# Antibody substitutions against a finger millet BACK domain-containing protein

The target was a BPM/SPOP BACK domain-containing protein from Eleusine coracana subsp. coracana, possibly a single domain of it. The site spanned several helices, a connecting loop and the C-terminal tail.

Target sequence: MKLMCEEMLCERINMTSVLESLAVAKDHGCQTLEAMCLEFIDRPGNLKAVMETEGFQKIKTKCPGLLVELLMNKFAT

Starting antibody Fv: VH: QVQLQQSGPELVKPGVSVKISCKASGYTPSIYRDYWVKQRPGQGLEWIGWIFSEFGLDKYNEKFKGKATLTADTSSSTASMQLSSLTSEDSAVYFCARVDQFKRNYWGQGTSVTVSS VL: DIVLTQSPASLAVSLGQRATISCRASESVYNFGNDKLNWYQQKPGQPPKLLIYRASNLQSGIPARFSGSGSRTDFTLTINPVEADDVATYYCQQGIGTPSTFGSGTKLEIK

Folding the sequences together gives this model.
Amino acid sequence: MKLMCEEMLCERINMTSVLESLAVAKDHGCQTLEAMCLEFIDRPGNLKAVMETEGFQKIKTKCPGLLVELLMNKFAT
Amino acid sequence: QVQLQQSGPELVKPGVSVKISCKASGYTPSIYRDYWVKQRPGQGLEWIGWIFSEFGLDKYNEKFKGKATLTADTSSSTASMQLSSLTSEDSAVYFCARVDQFKRNYWGQGTSVTVSS
Amino acid sequence: DIVLTQSPASLAVSLGQRATISCRASESVYNFGNDKLNWYQQKPGQPPKLLIYRASNLQSGIPARFSGSGSRTDFTLTINPVEADDVATYYCQQGIGTPSTFGSGTKLEIK
């Protein structure tokens, strides 16, 4: 079940889903999904685009700790 | 060239508040984080907190909750820190710093705060 | 809080020689595929200056004689060769925890 859900989520990574998928990956220890979400966010222009989605607003309200960790990781200091 | 310019030194009495400003000049990317560091004379560096004003996010060192309040104005590229209810323990140099999405790291010149009786 | 223990507290090195500064974290500073350990140089009356980020990445504009290594809890800053301009205090800093913390510093002097 975990592997099948991870494979489905890996194939559906996009601007609106990536933060929720990253949250799922962190909660369940899905290293492949985590890496793919981080790679997607690291593509040129994608961080800003992701932060403008409803997915960002949802995660900001429901899981602000994830955003803190992500932004700490994205910025070196 | 990007430069962070902090407001000038403060000599104040115990119990008052001060507000330190930090204004960026030059070209800066739209995505950055501002943070603040305290350094007492002859001592090391102490992290106070950070603010991502564009994203409406901040985080404080628990030691500084109730002491420091971070704000920012993205339209003027100015970050500010208010220090409240000052005591002699708050006498220090306070630095603002900025990191952007390209890993560039900028520091203000520091603002000396001296709390005297 | 993650405690960063630097050693030595002070170091005297001849011009042209190698300086090695150690930083040990009380717990791993690794997440999201990299180690959140940075190195700064600070000269008297000046703000800190970032030298190395994420354990081993040289900041733009910093001379290649500065290098960083290590992972998880054990990290090293190397200056080789040491030049007169390197007289300063050096700090490690972790960016994984809240709060972010700094090491106690290492003074480098020329002997």

Heavy and light chains are each numbered sequentially. All structures and binding changes came from a model's predictions, not from measurement.

## 1. Heavy G56Y + heavy L57I + light N34I

Predicted binding was greatly reduced relative to the starting design. Heavy L57 had packed against target K60, heavy G56 had grazed it, and light N34 had hydrogen-bonded to target N73. The variant could not be placed confidently, leaving the cause unclear.

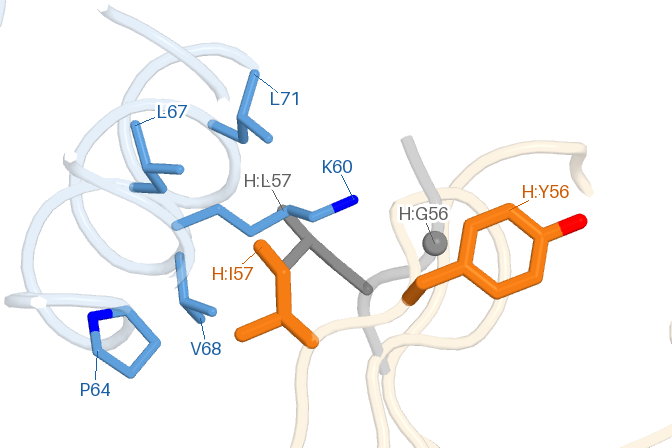
Heavy L57I + G56Y near target K60, V68 and L71, with old side chains gray, new ones orange and target residues blue. Only one of the repeated predictions is pictured each time, with dashes for its possible hydrogen bonds; the discussion ignores those that don't recur across predictions.

## 2. Heavy Q101E + light F32Y + light G33L

Predicted affinity was higher, and this variant became the current lead. Heavy E101 added a hydrogen bond between its backbone and target K74. Light Y32, bearing a new hydroxyl, bonded to target K26 and E69, while light L33 reached target A35, where glycine had made no steady contact. Any of these could have helped.

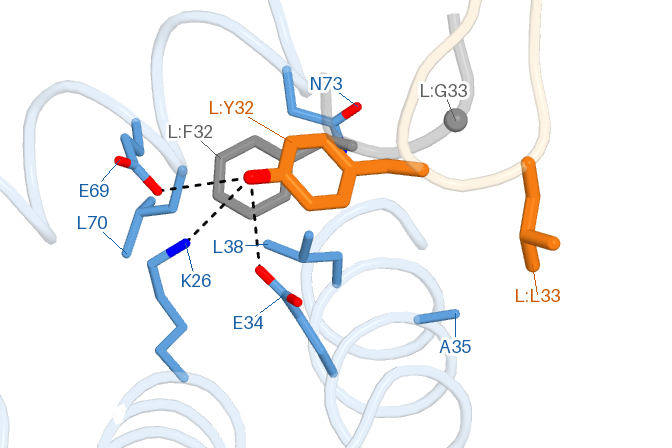
Light F32Y + G33L near target K26, A35 and E69.

## 3. Heavy P29D + light R54H

This pair was expected to reduce affinity. Heavy D29 gained a salt bridge to target K48. However, light R54 had bridged to target D42 and bonded to the N73 backbone, whereas the shorter histidine only packed against target A76. That loss probably outweighed the gain.

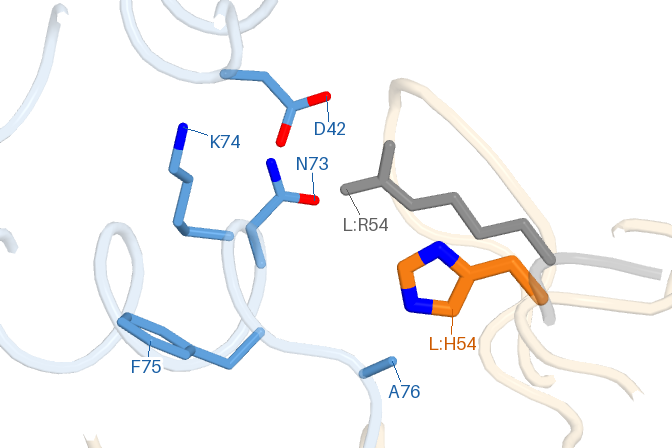
Light R54H near target D42, N73 and A76.

## 4. Heavy F102V + light Y32L

Predicted binding was essentially unchanged, and the current lead stayed. Heavy V102 lost contact with target P44. Light L32 gave up hydrogen bonds to target K26 and E69, packing against target Q31 and E34. New bonds elsewhere, including light N31 to target N73, may have compensated.

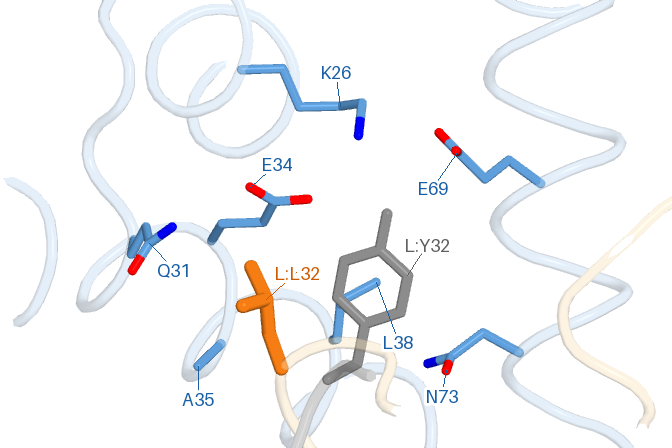
Light Y32L near target K26, Q31, E34 and E69.

## 5. Heavy R33H + light R54S

Predicted affinity was lower. Heavy H33 still contacted target F75 and T77 but lost the F75 backbone bond. Light S54 made no steady contact. As in variant 3, removing the arginine that paired with target D42 was a plausible cause.

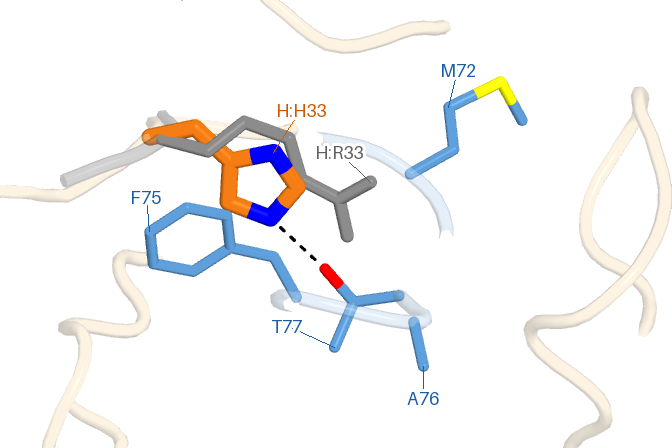
Heavy R33H near target F75 and T77.

## 6. Heavy F55D + light Q93R

The combination was predicted to be deleterious. Heavy F55 had packed against target M51, F56 and L71; aspartate formed a salt bridge with target K60 instead. Light R93 traded packing on target T77 for a bond to the A76 backbone. The new polar contacts apparently could not replace the hydrophobic packing.

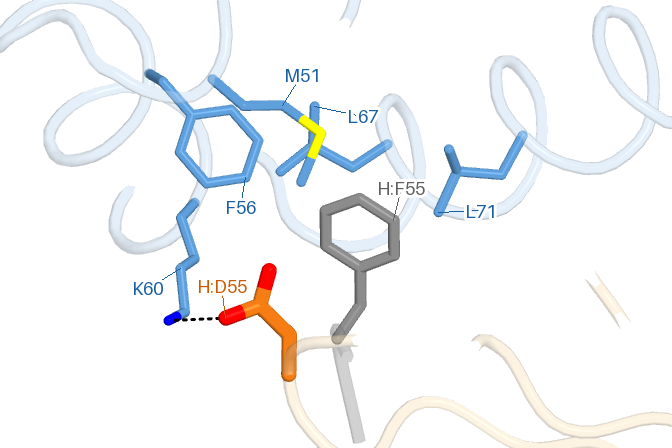
Heavy F55D near target M51, F56, K60 and L71.

## 7. Heavy Y32I + light L33F

These substitutions were predicted to be neutral and were not kept. Heavy position 32 only brushed target F75 with either side chain. The larger light F33 touched target L38 as well as A35, without evident benefit.

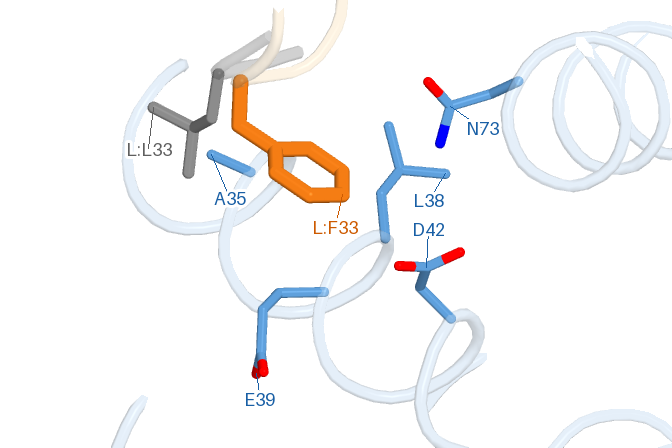
Light L33F near target A35 and L38.

## 8. Heavy I31Q + heavy F55I

Predicted binding was improved, making this the current lead. Heavy Q31 kept its packing on target L47 and K48, lost M51 and F75, and added a hydrogen bond to the K48 backbone. Heavy I55 remained hydrophobic but packed only against target F56. The new bond may have offset the reduced packing.

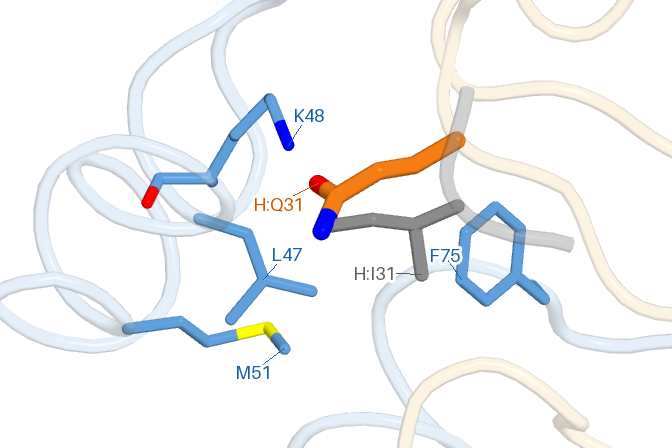
Heavy I31Q near target L47, K48 and M51.

## 9. Heavy R33I + light K36L

Predicted affinity was about the same, so the current lead stood. Heavy I33 still packed on target F75 but lost bonds to the L71 and F75 backbones. Light L36 lost the bond to target N73 and hardly touched the target. These bonds seemed dispensable here, perhaps because light N31 now bonded to target N73.

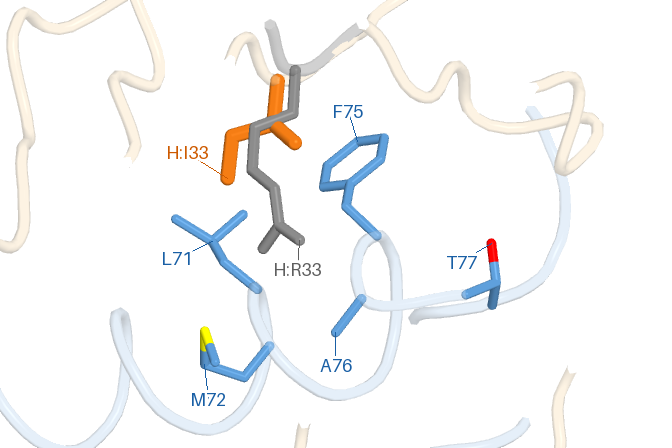
Heavy R33I near target L71 and F75.

## 10. Heavy L57G + heavy V99T

Predicted affinity was much lower. Glycine removed the leucine's packing against target L67, V68 and L71, and heavy W50 and K59 also lost V68. Heavy T99 kept target F75 and exchanged packing on T77 for a hydrogen bond. Uncovering the hydrophobic helix face was the likelier cost.

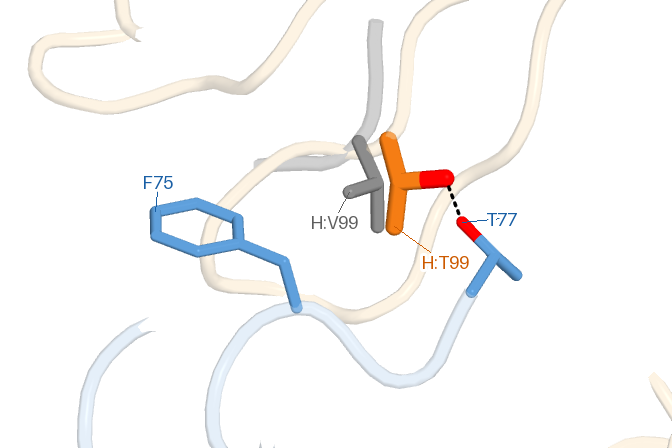
Heavy V99T near target F75 and T77.

## 11. Heavy Y32V + heavy K103R + light K36N

This variant was expected to reduce affinity sharply. Heavy V32 lost a marginal contact with target F75. Heavy R103 kept the salt bridge to target D42 but not the K74 backbone bond. Light N36 still bonded to target N73 but no longer packed on N73 or A76. These modest changes did not clearly explain so large a drop.

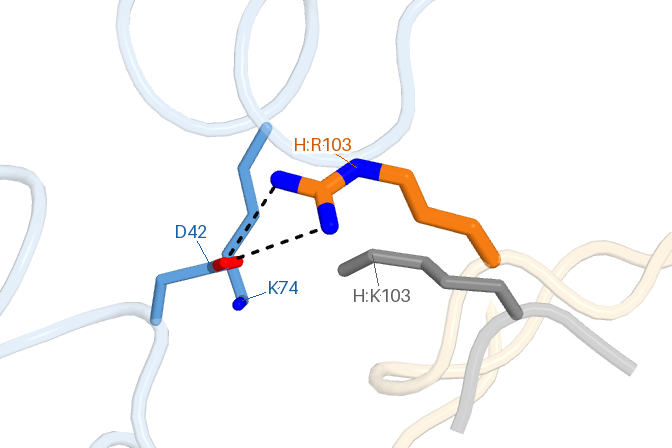
Heavy K103R near target D42 and K74.

## 12. Heavy I55L + light Y32K

The pair was expected to enhance affinity and became the current lead. Heavy L55 packed against target M51 as well as F56, suggesting that leucine's shape suited this patch. Light K32 gave up hydrogen bonds to target E34 and E69 and packed on Q31 and E34. Its positive charge may have suited the acidic surroundings, although no salt bridge appeared.

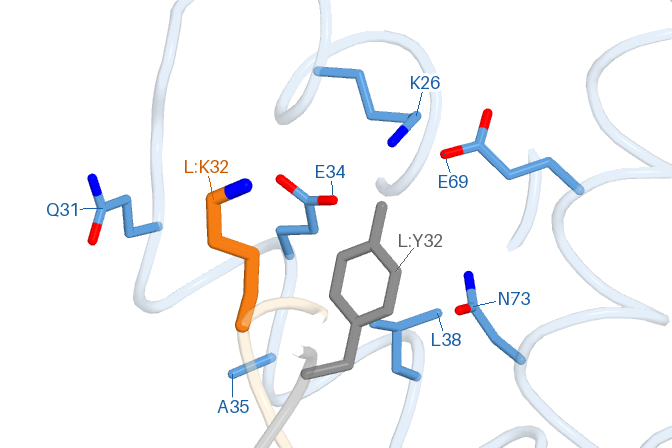
Light Y32K near target Q31, E34 and E69.

## 13. Heavy D100S + light G95K

Predicted binding fell steeply, and no reliable complex emerged. Heavy D100 had only grazed target F75, and light G95 target M72. Both may instead have supported the conformations of their loops.

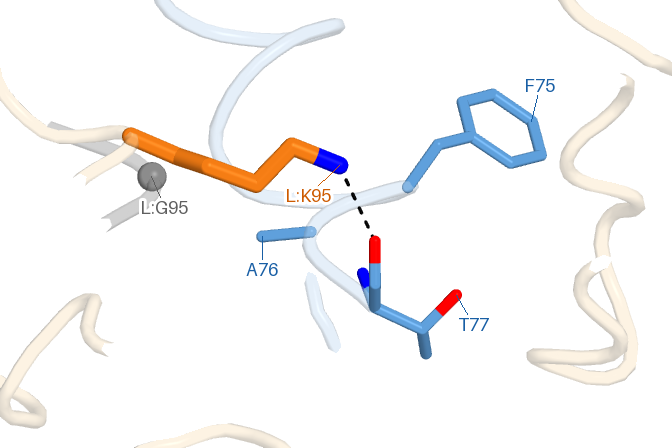
Light G95K near target F75, A76 and T77.

## 14. Heavy R33T + heavy D100F

These substitutions were predicted to be strongly deleterious. Heavy T33 kept packing on target F75 but lost the L71 backbone bond, while heavy F100 scarcely touched F75. Heavy Q31 and E54 lost their polar contacts with target K48. Because variant 9 had tolerated losing heavy R33, suspicion fell more on replacing heavy D100.

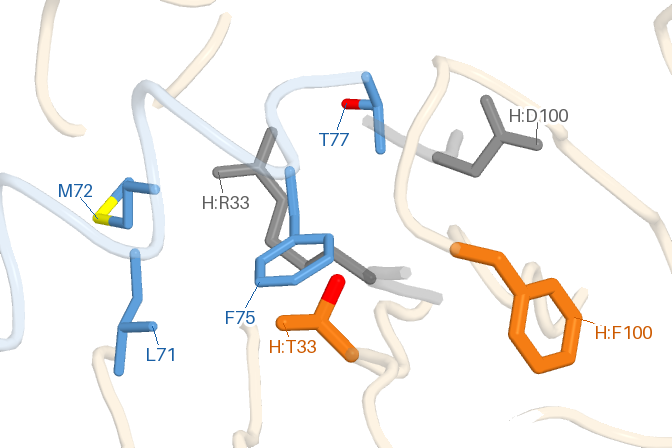
Heavy R33T + D100F near target L71 and F75.

## 15. Heavy Y32L + heavy L57P

Predicted affinity was far lower, with no trustworthy placement on the target. Heavy Y32 had lightly touched target F75, and heavy L57 had packed on target L71. Proline may have distorted CDR-H2, though isoleucine and glycine at this position had also accompanied large predicted losses.

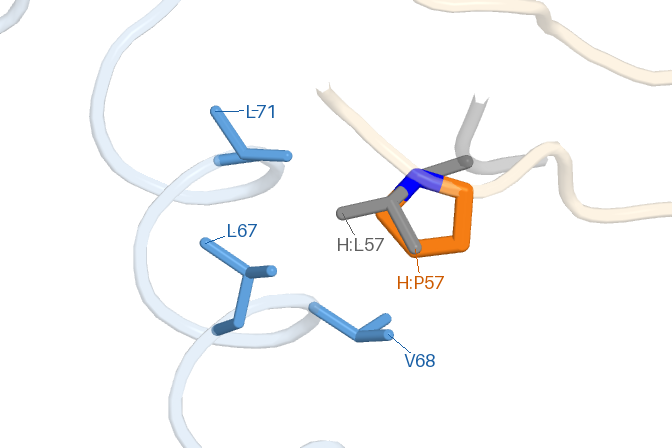
Heavy L57P near target L67, V68 and L71.

## 16. Light N38Q + light G95K

Predicted binding was markedly reduced. Light Q38 kept the bond to the target A76 backbone and added packing on T77. Light K95, replacing a barely contacting glycine, packed on target A76 and T77 and bonded to the T77 backbone. Heavy Y35 lost its hold on target T77, suggesting that the larger side chains displaced the tail.

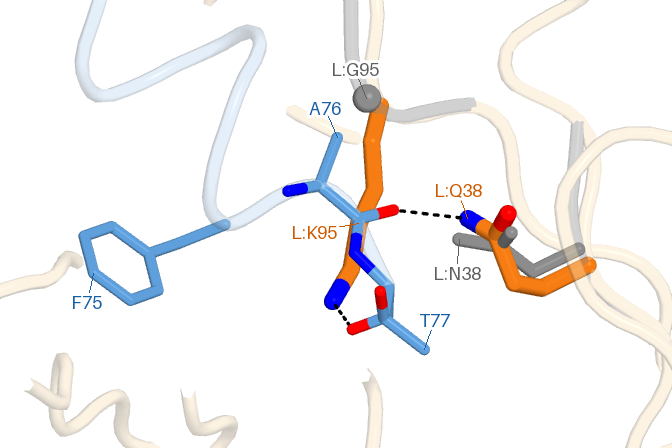
Light G95K + N38Q near target A76 and T77.

## 17. Heavy E101A + light K36R

This variant was expected to reduce affinity substantially. Heavy E101 had packed on target P44 and K74, bonded to the G45 backbone and formed a salt bridge with K74; alanine barely reached the target. Light R36 kept only the N73 bond of lysine's backbone bonds to target M72, N73 and F75. Given variant 9's tolerance of light K36L, losing the glutamate probably mattered more.

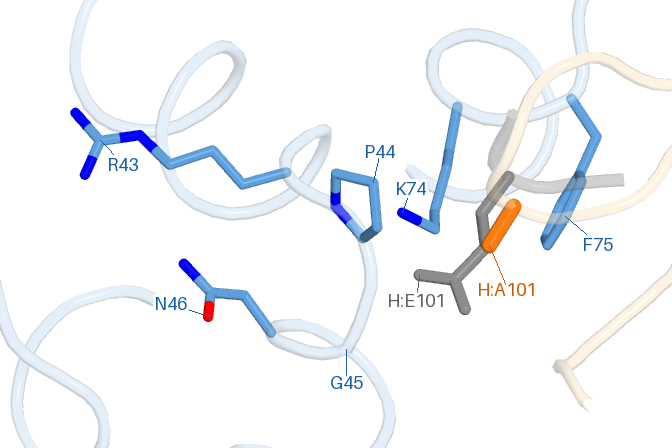
Heavy E101A near target P44, G45 and K74.

## The best design

Variant 12 was best overall, with a confidently modelled interface and much higher predicted affinity than the start. It carried heavy I31Q + F55L + Q101E and light F32K + G33L.

Its sequences were: VH: QVQLQQSGPELVKPGVSVKISCKASGYTPSQYRDYWVKQRPGQGLEWIGWIFSELGLDKYNEKFKGKATLTADTSSSTASMQLSSLTSEDSAVYFCARVDEFKRNYWGQGTSVTVSS VL: DIVLTQSPASLAVSLGQRATISCRASESVYNKLNDKLNWYQQKPGQPPKLLIYRASNLQSGIPARFSGSGSRTDFTLTINPVEADDVATYYCQQGIGTPSTFGSGTKLEIK

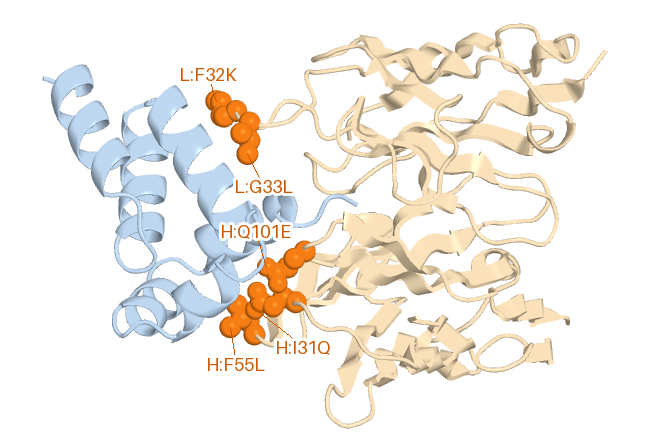
The whole final complex, with the target pale blue, the binder pale orange and side chains differing from the start as orange spheres.

## What this target wants from a binder

Every variant combined substitutions, so individual preferences remained inferences. The predictions favored hydrophobic side chains over target M51, F56, V68, L71, M72 and F75, supplied by heavy W50, F52, L55, L57 and V99. Light L33 added packing on target L38 and E39.

Around this core, they favored complementary charges: heavy E101 and E54 against target K74 and K48, and light R54 and heavy K103 against target D42. Heavy Q31 bonded to the target K48 backbone, while heavy Y35 and light N38 and Q93 held the tail through hydrogen bonds. Light position 32 accepted varied side chains.

The predictions disfavored aspartate at heavy 55, shorter residues at light 54, lysine at light 95, and replacing heavy L57, D100 or E101. An added salt bridge or hydrogen bond did not reliably help when existing packing or charge pairs were lost.